# Edits to a minibinder against a bacterial N-acetyltransferase domain-containing protein

The target was an N-acetyltransferase domain-containing protein from bacteria.

Target sequence: MIILDTARLRLRTIDTDDAKFYFELVNDPTWLQFIGDKGIRSVEQARAAIIEGPMAMQQRHGHSLYVMERKEDGRALGMCGLIRRDFLPDVDIGYAIRPEHFGRGYTYEAAQAVLELARGPLGIGRVLGITDPGNANSIRLLHKLGLRFQEIKLLPPGERMTNIYAIDFST

Starting binder sequence: RTENLYLYLAIPEPGSDSEDDDIIVDGAYKPDGTIAVHVDIPSGWLVVIRNPDGTLEEFAKGLSDEELAEFERIAEEVIEYFLNQ

The predicted pose of the binder on its target:
């Protein structure tokens, strides 16, 4: 289902037909380095992960990670969306893009649209951004989106040191 | 009050033509008196937390001794800046 439209992108819900794309995305070197190894070793495991993760989140919360689909050719470039995590007080914006699509402003374009979705239709007053302290590209992106540094915490699983950013939409 | 004070700097490295090499400095001064500072480059980072009682906690990864000393000085300057607000 199409959720958002930008100049170059459609943001749509993920489904099990995306299993090969999702399998590749979560095993990209940058994903493994900065997000972590989800233990997904096959397309069938990726299919199950889609059902249990982003599809279930959309059903439960009315928002999730969306596929960043390029309008020009229909190619799935990555994912961007709003995540509800048990250990955070607010939803966080999440994003990951395939390495071959870096440096073209796609993630910024998608993330801006996701923040507008949060502020407007979803009525969300505060959005977090969490990232590994060493993920310089993500930190630069969060600042460009207008999120401001809040604190540093050890977050589950594995007690990872994590930078926490936030944007407040209440005037 | 419940609002943080914030600081963000991107310091260009002399002799570098890439923004990817910038030193990123993030600071937050919470209403409870906690100051957190993060200083990073792609290869490594430093975090300093100044607790309300004045004690410091420090965490670092991937920095040379020279980089660590430089980033510690930056963090101290950010802390001093916030404390003088």
């Amino acid at each position: 289902m199409i959720i958002l439209d930008t100049a170059r992108l459609r943001l749509r819900t993920i489904d099990t037909d995306d299993a090969k794309f999702y399998f590749e995305l979560v095993n990209d070197p940058t994903w493994l380095q900065f997000i972590g190894d989800k233990g997904i070793r096959s397309v069938e495991q990726a299919r199950a992960a889609i059902i249990e993760g982003p599809m279930a989140m959309q059903q439960r919360h009315g928002h999730s990670l969306y596929v960043m689909e390029r309008k020009e050719d229909g190619r799935a470039l990555g994912m961007c969306g709003l995540i509800r995590r048990d250990f955070l007080p607010d939803v966080d914006i999440g994003y990951a893009i395939r390495p071959e699509h870096f440096g073209r402003g796609y993630t910024y374009e998608a993330a801006q649209a996701v923040l507008e979705l949060a502020r407007g239709p979803l009525g969300i007053g505060r959005v977090l951004g969490i990232t590994d302290p060493g993920n310089a590209n993500s930190i630069r992106l969060l600042h460009k989106l207008g999120l401001r540094f809040q604190e540093i915490k050890l977050l589950p699983p594995g007690e990872r040191m994590t930078n926490i950013y936030a944007i407040d939409f209440s005037t | 009050r419940t609002e943080n004070l914030y600081l963000y700097l991107a310091i260009p490295e002399p002799g570098s033509d890439s923004e990817d090499d910038d030193i990123i400095v993030d600071g937050a001064y919470k209403p409870d008196g906690t100051i957190a500072v993060h200083v990073d480059i792609p290869s490594g980072w430093l975090v300093v937390i100044r607790n309300p009682d004045g004690t410091l906690e420090e965490f670092a990864k991937g920095l040379s001794d020279e980089e660590l000393a430089e980033f510690e000085r930056i963090a101290e300057e950010v802390i001093e800046y916030f404390l003088n607000q």

Every structure described here, and every gain, loss or tie in binding, was a computed estimate rather than a measurement.

## Strand 3 and the target's P133 loop

Trial 1 made the edit H38→F in strand 3 of the binder. The histidine had packed against target P133 and N163, hydrogen-bonding to N163 and to the backbone of P133. For this binder, the edit was predicted to hinder binding, and the starting sequence remained the working design. F38 kept the packing and also reached target I139, F149 and I152, but the hydrogen bonds were gone. Elsewhere, target R140 lost its contact with binder I24 and formed a salt bridge with binder D22. The added nonpolar contact probably could not replace the histidine's polar interactions.

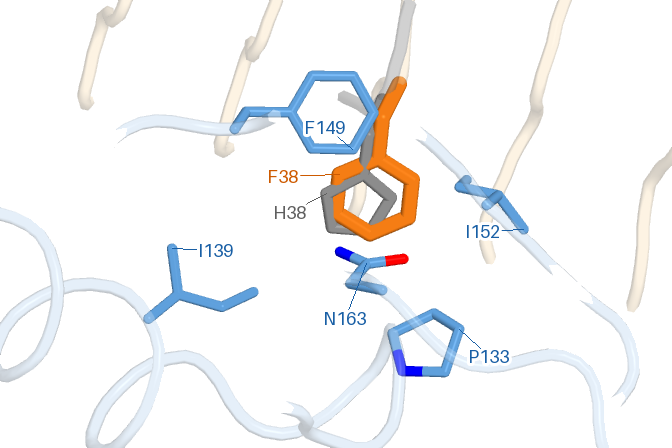
H38→F beside target P133, F149 and N163, with the old side chain gray, the new one orange and target residues blue. Throughout, dashed lines are the polar contacts of just the one model drawn; only those that persist from model to model count as bonds in the text.

Trial 2 replaced the same histidine, the partner of target P133 and N163, by H38→Y. With tyrosine in place, the binder was predicted to underperform the working design, and the edit was dropped. Y38 lay against target P133, I139, F149 and N163 and hydrogen-bonded to the backbone of target G134, while binder I24 again left target R140. Both larger rings had lost the original hydrogen bonds, suggesting that the site favored histidine's size and the placement of its ring nitrogens.

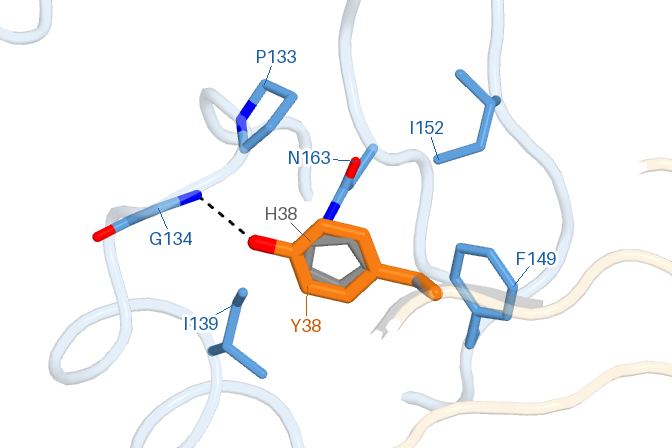
H38→Y with target P133, G134, I139, F149 and N163.

## Strands 1, 4 and 5 and the acidic loop

Trial 3 introduced L5→R in strand 1, where the leucine had no lasting contact with the target. The binder bearing it was predicted to stick far worse than the working design, which stayed unchanged. R5 found no steady partner either, but binder A28 lost its packing with target Q150, and binder H38 its packing with target N163. The effect seemed indirect: a charged side chain may have disturbed nonpolar packing that supported the binder's sheet.

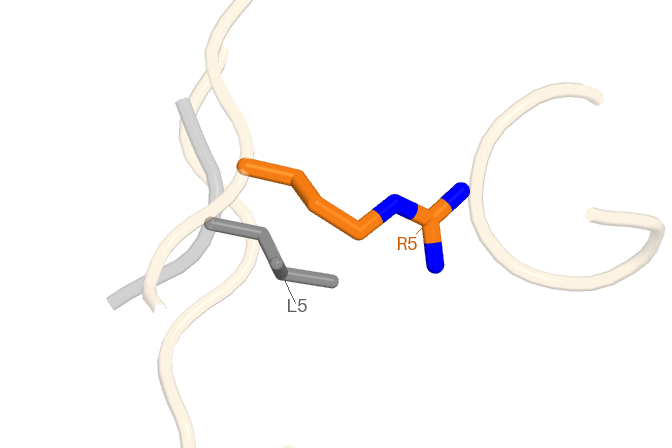
L5→R, with no target residue near enough to be drawn.

Trial 4 made V47→Y in strand 4, where the valine had rested against target I152 and M161. In short, the prediction was better binding, and this variant became the working design. Y47 kept the contact with target I152 but not M161. Binder H38 gained packing against target F149, while binder I24 lost it against target R140. The larger ring may have seated the sheet more favorably, although the contacts alone gave no clear explanation.

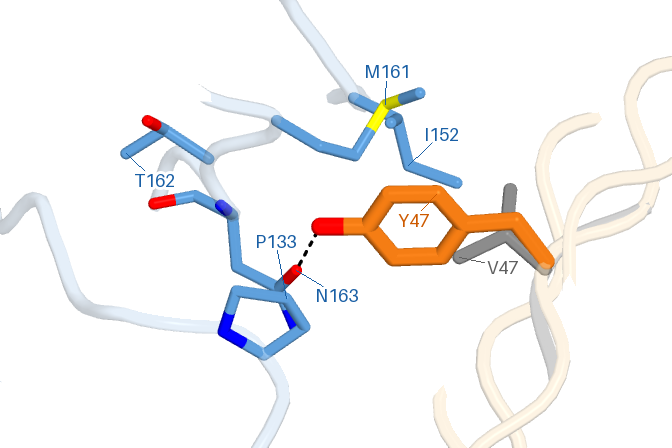
V47→Y with target P133, I152, M161 and N163.

Trial 5 placed D20→Y in the binder's acidic loop, where the aspartate only grazed target R140 in the working design. The edit was computed to hinder binding and was not kept. Y20 made equally little contact, so the contacts left the result unexplained. A bulky aromatic group may have suited this loop poorly with so little to lean on.

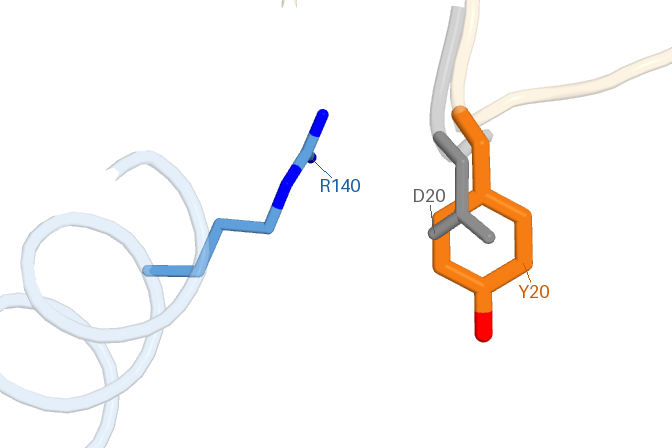
D20→Y near target R140.

Trial 6 made F59→V in strand 5, shrinking a side chain that had touched target M161. With valine in place, the binder appeared to match the working design in predicted binding, and F59 was retained. V59 still reached target M161, although binder A36 slipped away from target F149. A smaller nonpolar side chain was apparently enough for this contact.

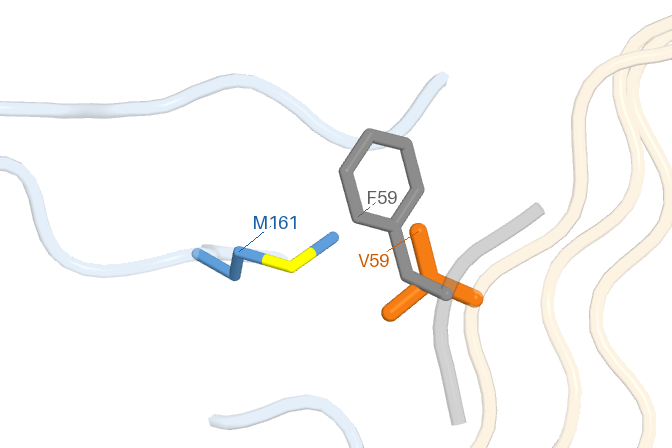
F59→V beside target M161.

## Strand 2, the acidic loop and the target's I152

Trial 7 introduced D26→L in strand 2. The aspartate had hydrogen-bonded to target H143 and Y165 and packed against both, as well as target F149. The binder bearing leucine was predicted to stick far worse than the working design and was set aside. It could not be placed reliably on the target, so no new contacts could be read. Leucine branches like aspartate but its side chain cannot accept hydrogen bonds, which suggested that those bonds helped anchor the binder.

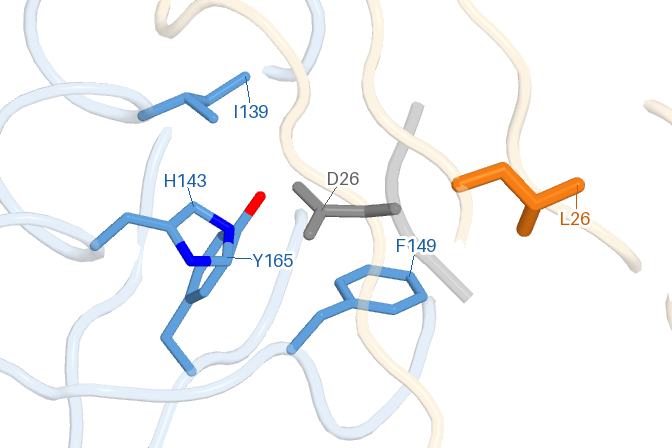
D26→L laid onto the earlier design's pose, with target I139, H143, F149 and Y165.

Trial 8 made D20→G, removing the loop side chain at a position that had only brushed target R140. The predicted result, briefly, was little or no change, and D20 stayed. G20 remained at the fringe of the interface. Binder Y47 gained contact with target E151, while binder Y6 lost packing with target F149 and Q150, and binder A36 with target F149. Since glycine also removed the charge, the setback with tyrosine more likely reflected bulk or loop shape than the missing acid.

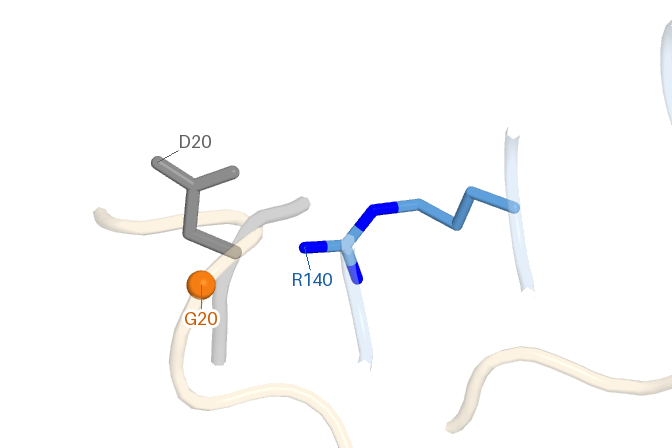
D20→G near target R140.

Trial 9 made Y47→F, removing the hydroxyl from the strand 4 ring that lay against target I152. For this binder, the edit was predicted to weaken binding, so Y47 was kept. F47 still touched target I152, and no change in contacts accounted for the difference. With both valine and phenylalanine ranking below tyrosine, the hydroxyl seemed to contribute something that nonpolar packing did not.

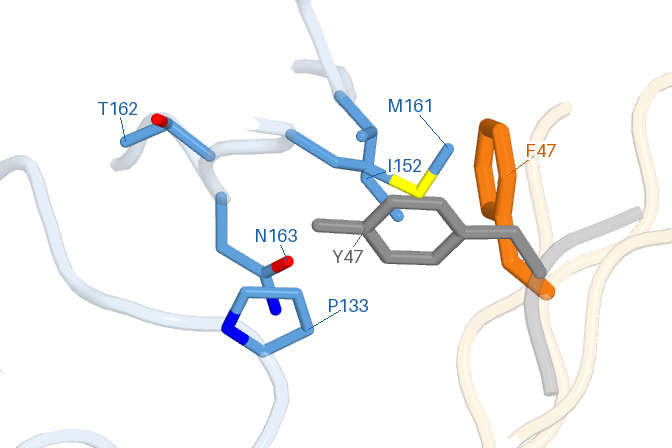
Y47→F with target P133, I152, M161 and N163.

## Strands 3 and 1 and the target's helix

Trial 10 introduced V37→Y in strand 3, where the valine had made only glancing contact with target F149. With tyrosine in place, the binder was predicted to fall far short of the working design, and the edit was dropped. No dependable bound arrangement emerged. Side chains alternate between the faces of a strand, so position 37 probably pointed away from the face carrying binder H38, and a large ring there may have crowded the binder's own fold.

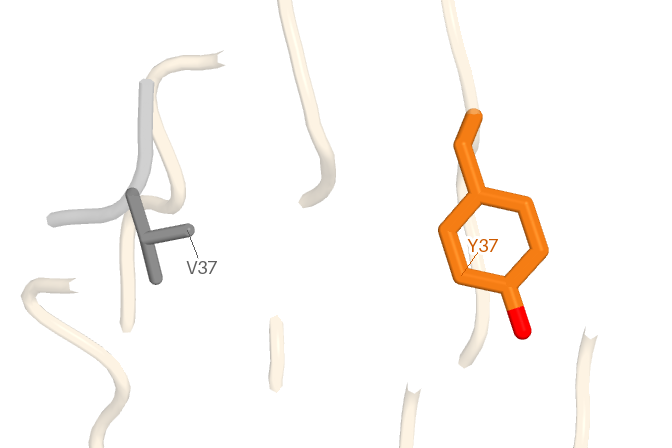
V37→Y laid onto the earlier design's pose, with no target residue near enough to be drawn.

Trial 11 made Y8→W in strand 1, where the tyrosine had leaned on H143 in the target's helix. The binder bearing tryptophan was expected to hold the target far less well than the working design, so Y8 stayed. W8 kept that packing and added a hydrogen bond to target H143, and binder I24 regained target R140. However, target Q150 lost both its hydrogen bond with binder N4 and its packing with binder A28. The larger ring may have shifted the sheet, gaining contact at the helix at the expense of the target's strand.

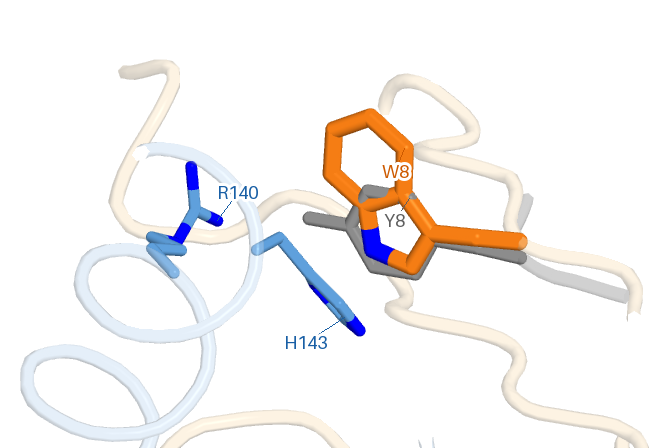
Y8→W beside target R140 and H143.

Trial 12 made D40→L in strand 3. The aspartate had sat just within reach of target P133, G134, A136 and I139. In short, the prediction was stronger binding, and L40 joined Y47 in the working design. The leucine packed against target G134 and A136, and binder I24 settled onto target A136 and R140. This largely nonpolar patch, where the target's loop meets its helix, probably suited leucine better than a carboxylate, which is costly to take out of water without a partner.

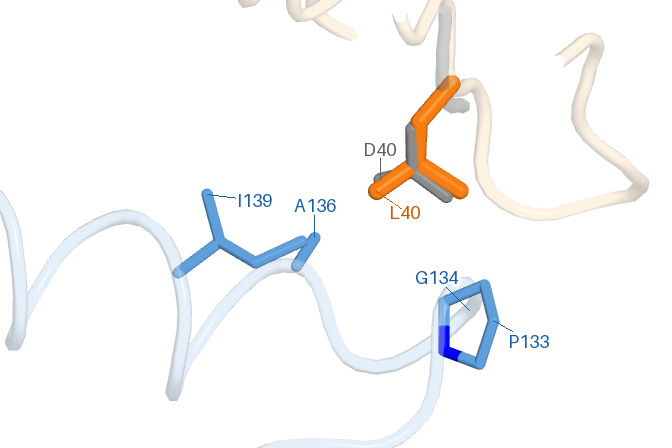
D40→L with target P133, G134, A136 and I139.

## Strand 2 and the target's aromatic residues

Trial 13 introduced D26→Y, replacing the aspartate that hydrogen-bonded to target H143 and Y165 and also lay against target F149. The edit was predicted to hinder binding and was not carried forward. Y26 packed against target I139, H143, F149 and Y165 but made neither hydrogen bond. Binder I24 left target A136 and R140, and the backbone of binder E19 lost its hydrogen bond to target R140, although binder Y47 gained target E151. Aromatic packing apparently could not make up for the aspartate's bonds and the looser fit at the helix.

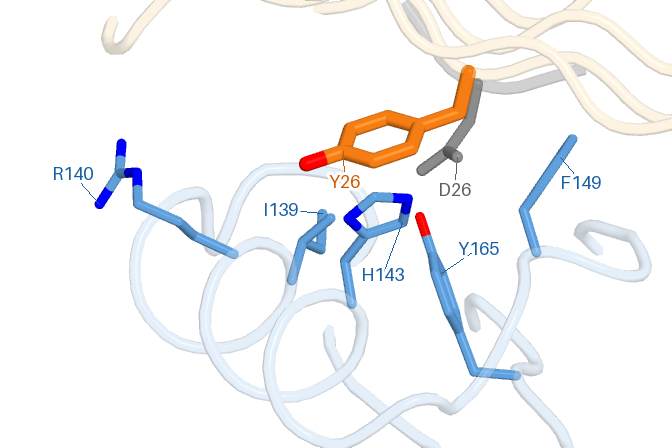
D26→Y with target I139, R140, H143, F149 and Y165.

Trial 14 repeated D26→L, now in the design carrying L40, again removing the hydrogen-bond partner of target H143 and Y165. With this edit in place, the binder was computed to underperform the working design by a wide margin, and D26 stayed. As before, its position on the target was too uncertain to give contacts. The improved packing at binder position 40 did not appear to make the aspartate dispensable.

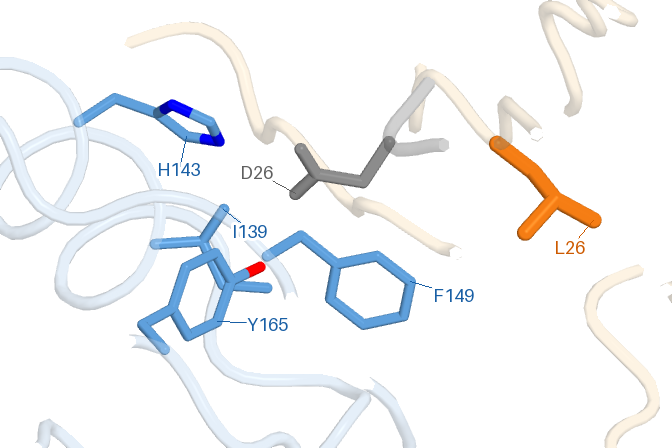
D26→L laid onto the pose of the design carrying L40, with target I139, H143, F149 and Y165.

Trial 15 made G27→L at the next position in strand 2, where the glycine had scarcely met target F149. The binder bearing leucine was predicted to stick about as well as the working design, which kept G27. L27 made no more contact than the glycine had. Its side chain probably pointed away from the target, into space that could accommodate it.

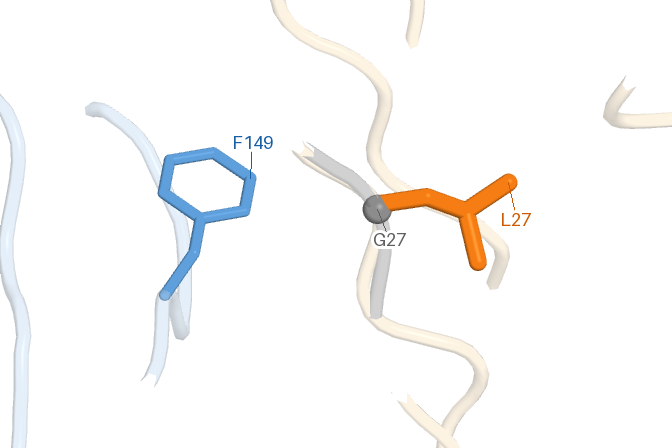
G27→L near target F149.

## The rim around the target's R140 and P133

Trial 16 made L40→R, replacing the leucine that rested on target G134 and A136. The prediction, in brief, was no real change, and L40 was retained. R40 preserved both contacts, presumably through its hydrocarbon stem, but brought a positive charge close to target R140. Elsewhere, binder E19 formed a salt bridge with target R140, binder K30 hydrogen-bonded to the backbone of target Q150, and binder Y47 touched target E151. These gains may have offset the repulsion.

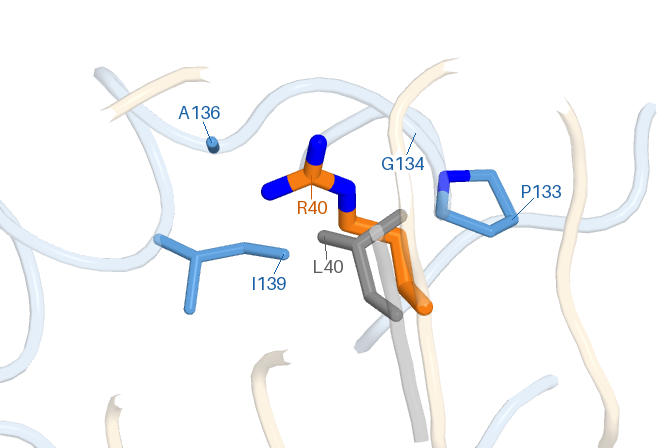
L40→R with target P133, G134, A136 and I139.

Trial 17 introduced D22→E in the acidic loop, where the aspartate had no steady target contact in the working design. For this binder, the edit was predicted to be neutral for binding, and it was not adopted. The longer E22 formed a salt bridge with target R140. Such a pair may have been worth little on an exposed loop, where water competes for both charges and pairing restricts flexible side chains.

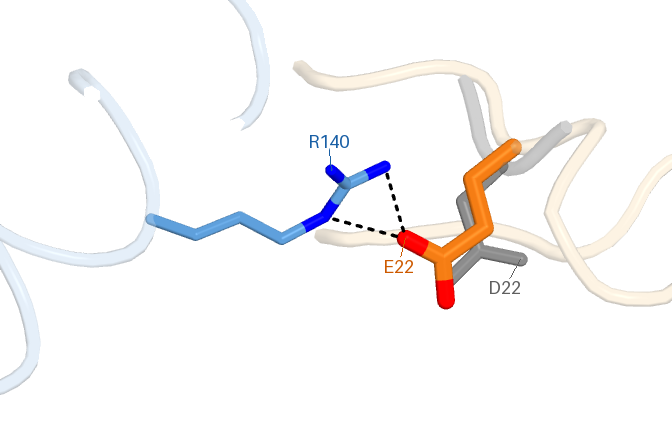
D22→E beside target R140.

Trial 18 made W45→Y in strand 4, where the tryptophan had spanned target P133 and M161. With tyrosine in place, the binder appeared to equal the working design in computed binding, and W45 stayed. Y45 held on to target P133 but lost M161. Covering the proline with an aromatic ring may therefore have been the more useful role of this position.

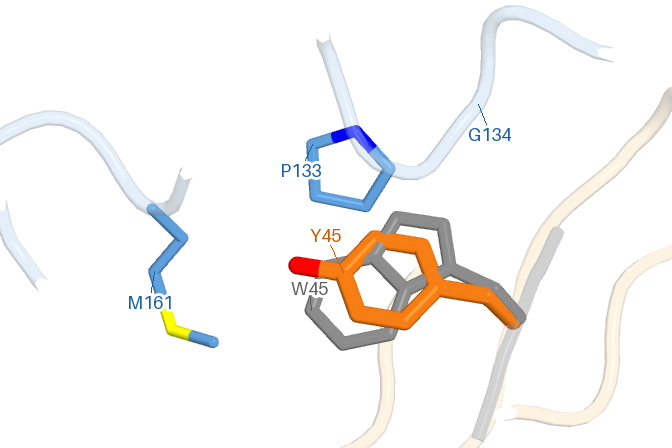
W45→Y with target P133, G134 and M161.

## The whole interface

The best design overall came from trial 12 and carried V47→Y/D40→L. It was predicted to bind far better than the start, with a confidently modelled interface. In that complex, binder Y47 hydrogen-bonded to the backbone of target I152, a plausible reason for its advantage over valine and phenylalanine.

Final binder sequence: RTENLYLYLAIPEPGSDSEDDDIIVDGAYKPDGTIAVHVLIPSGWLYVIRNPDGTLEEFAKGLSDEELAEFERIAEEVIEYFLNQ

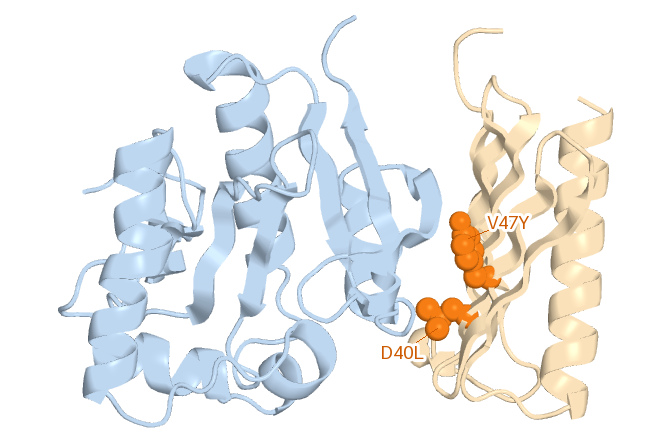
The whole final complex, with the target pale blue, the binder pale orange and the side chains from V47→Y/D40→L as orange spheres.

The predictions favored a binder sheet with well-placed polar groups amid nonpolar packing. Position 26 did best with aspartate, bonding to target H143 and Y165, and position 38 with histidine, bonding to target N163 and the P133 backbone. Position 47 favored tyrosine against target I152. Position 40 favored a side chain able to pack against target G134 and A136, with leucine beating aspartate and arginine doing about as well as leucine. Around these, binder Y8 met target H143, while binder N4, Y6, A28 and K30, none of them varied, lined the target strand from R148 to E151.

The predictions tolerated binder Y45, V59, L27, G20 and E22, each tried singly. They argued against trading the hydrogen bonds at binder positions 26 and 38 for nonpolar or aromatic bulk, removing the hydroxyl at 47, enlarging Y8 to tryptophan, or placing tyrosine at 20. They also strongly disfavored arginine at 5 and tyrosine at 37, where the original aliphatic side chains hardly met the target but probably supported the fold behind the interface.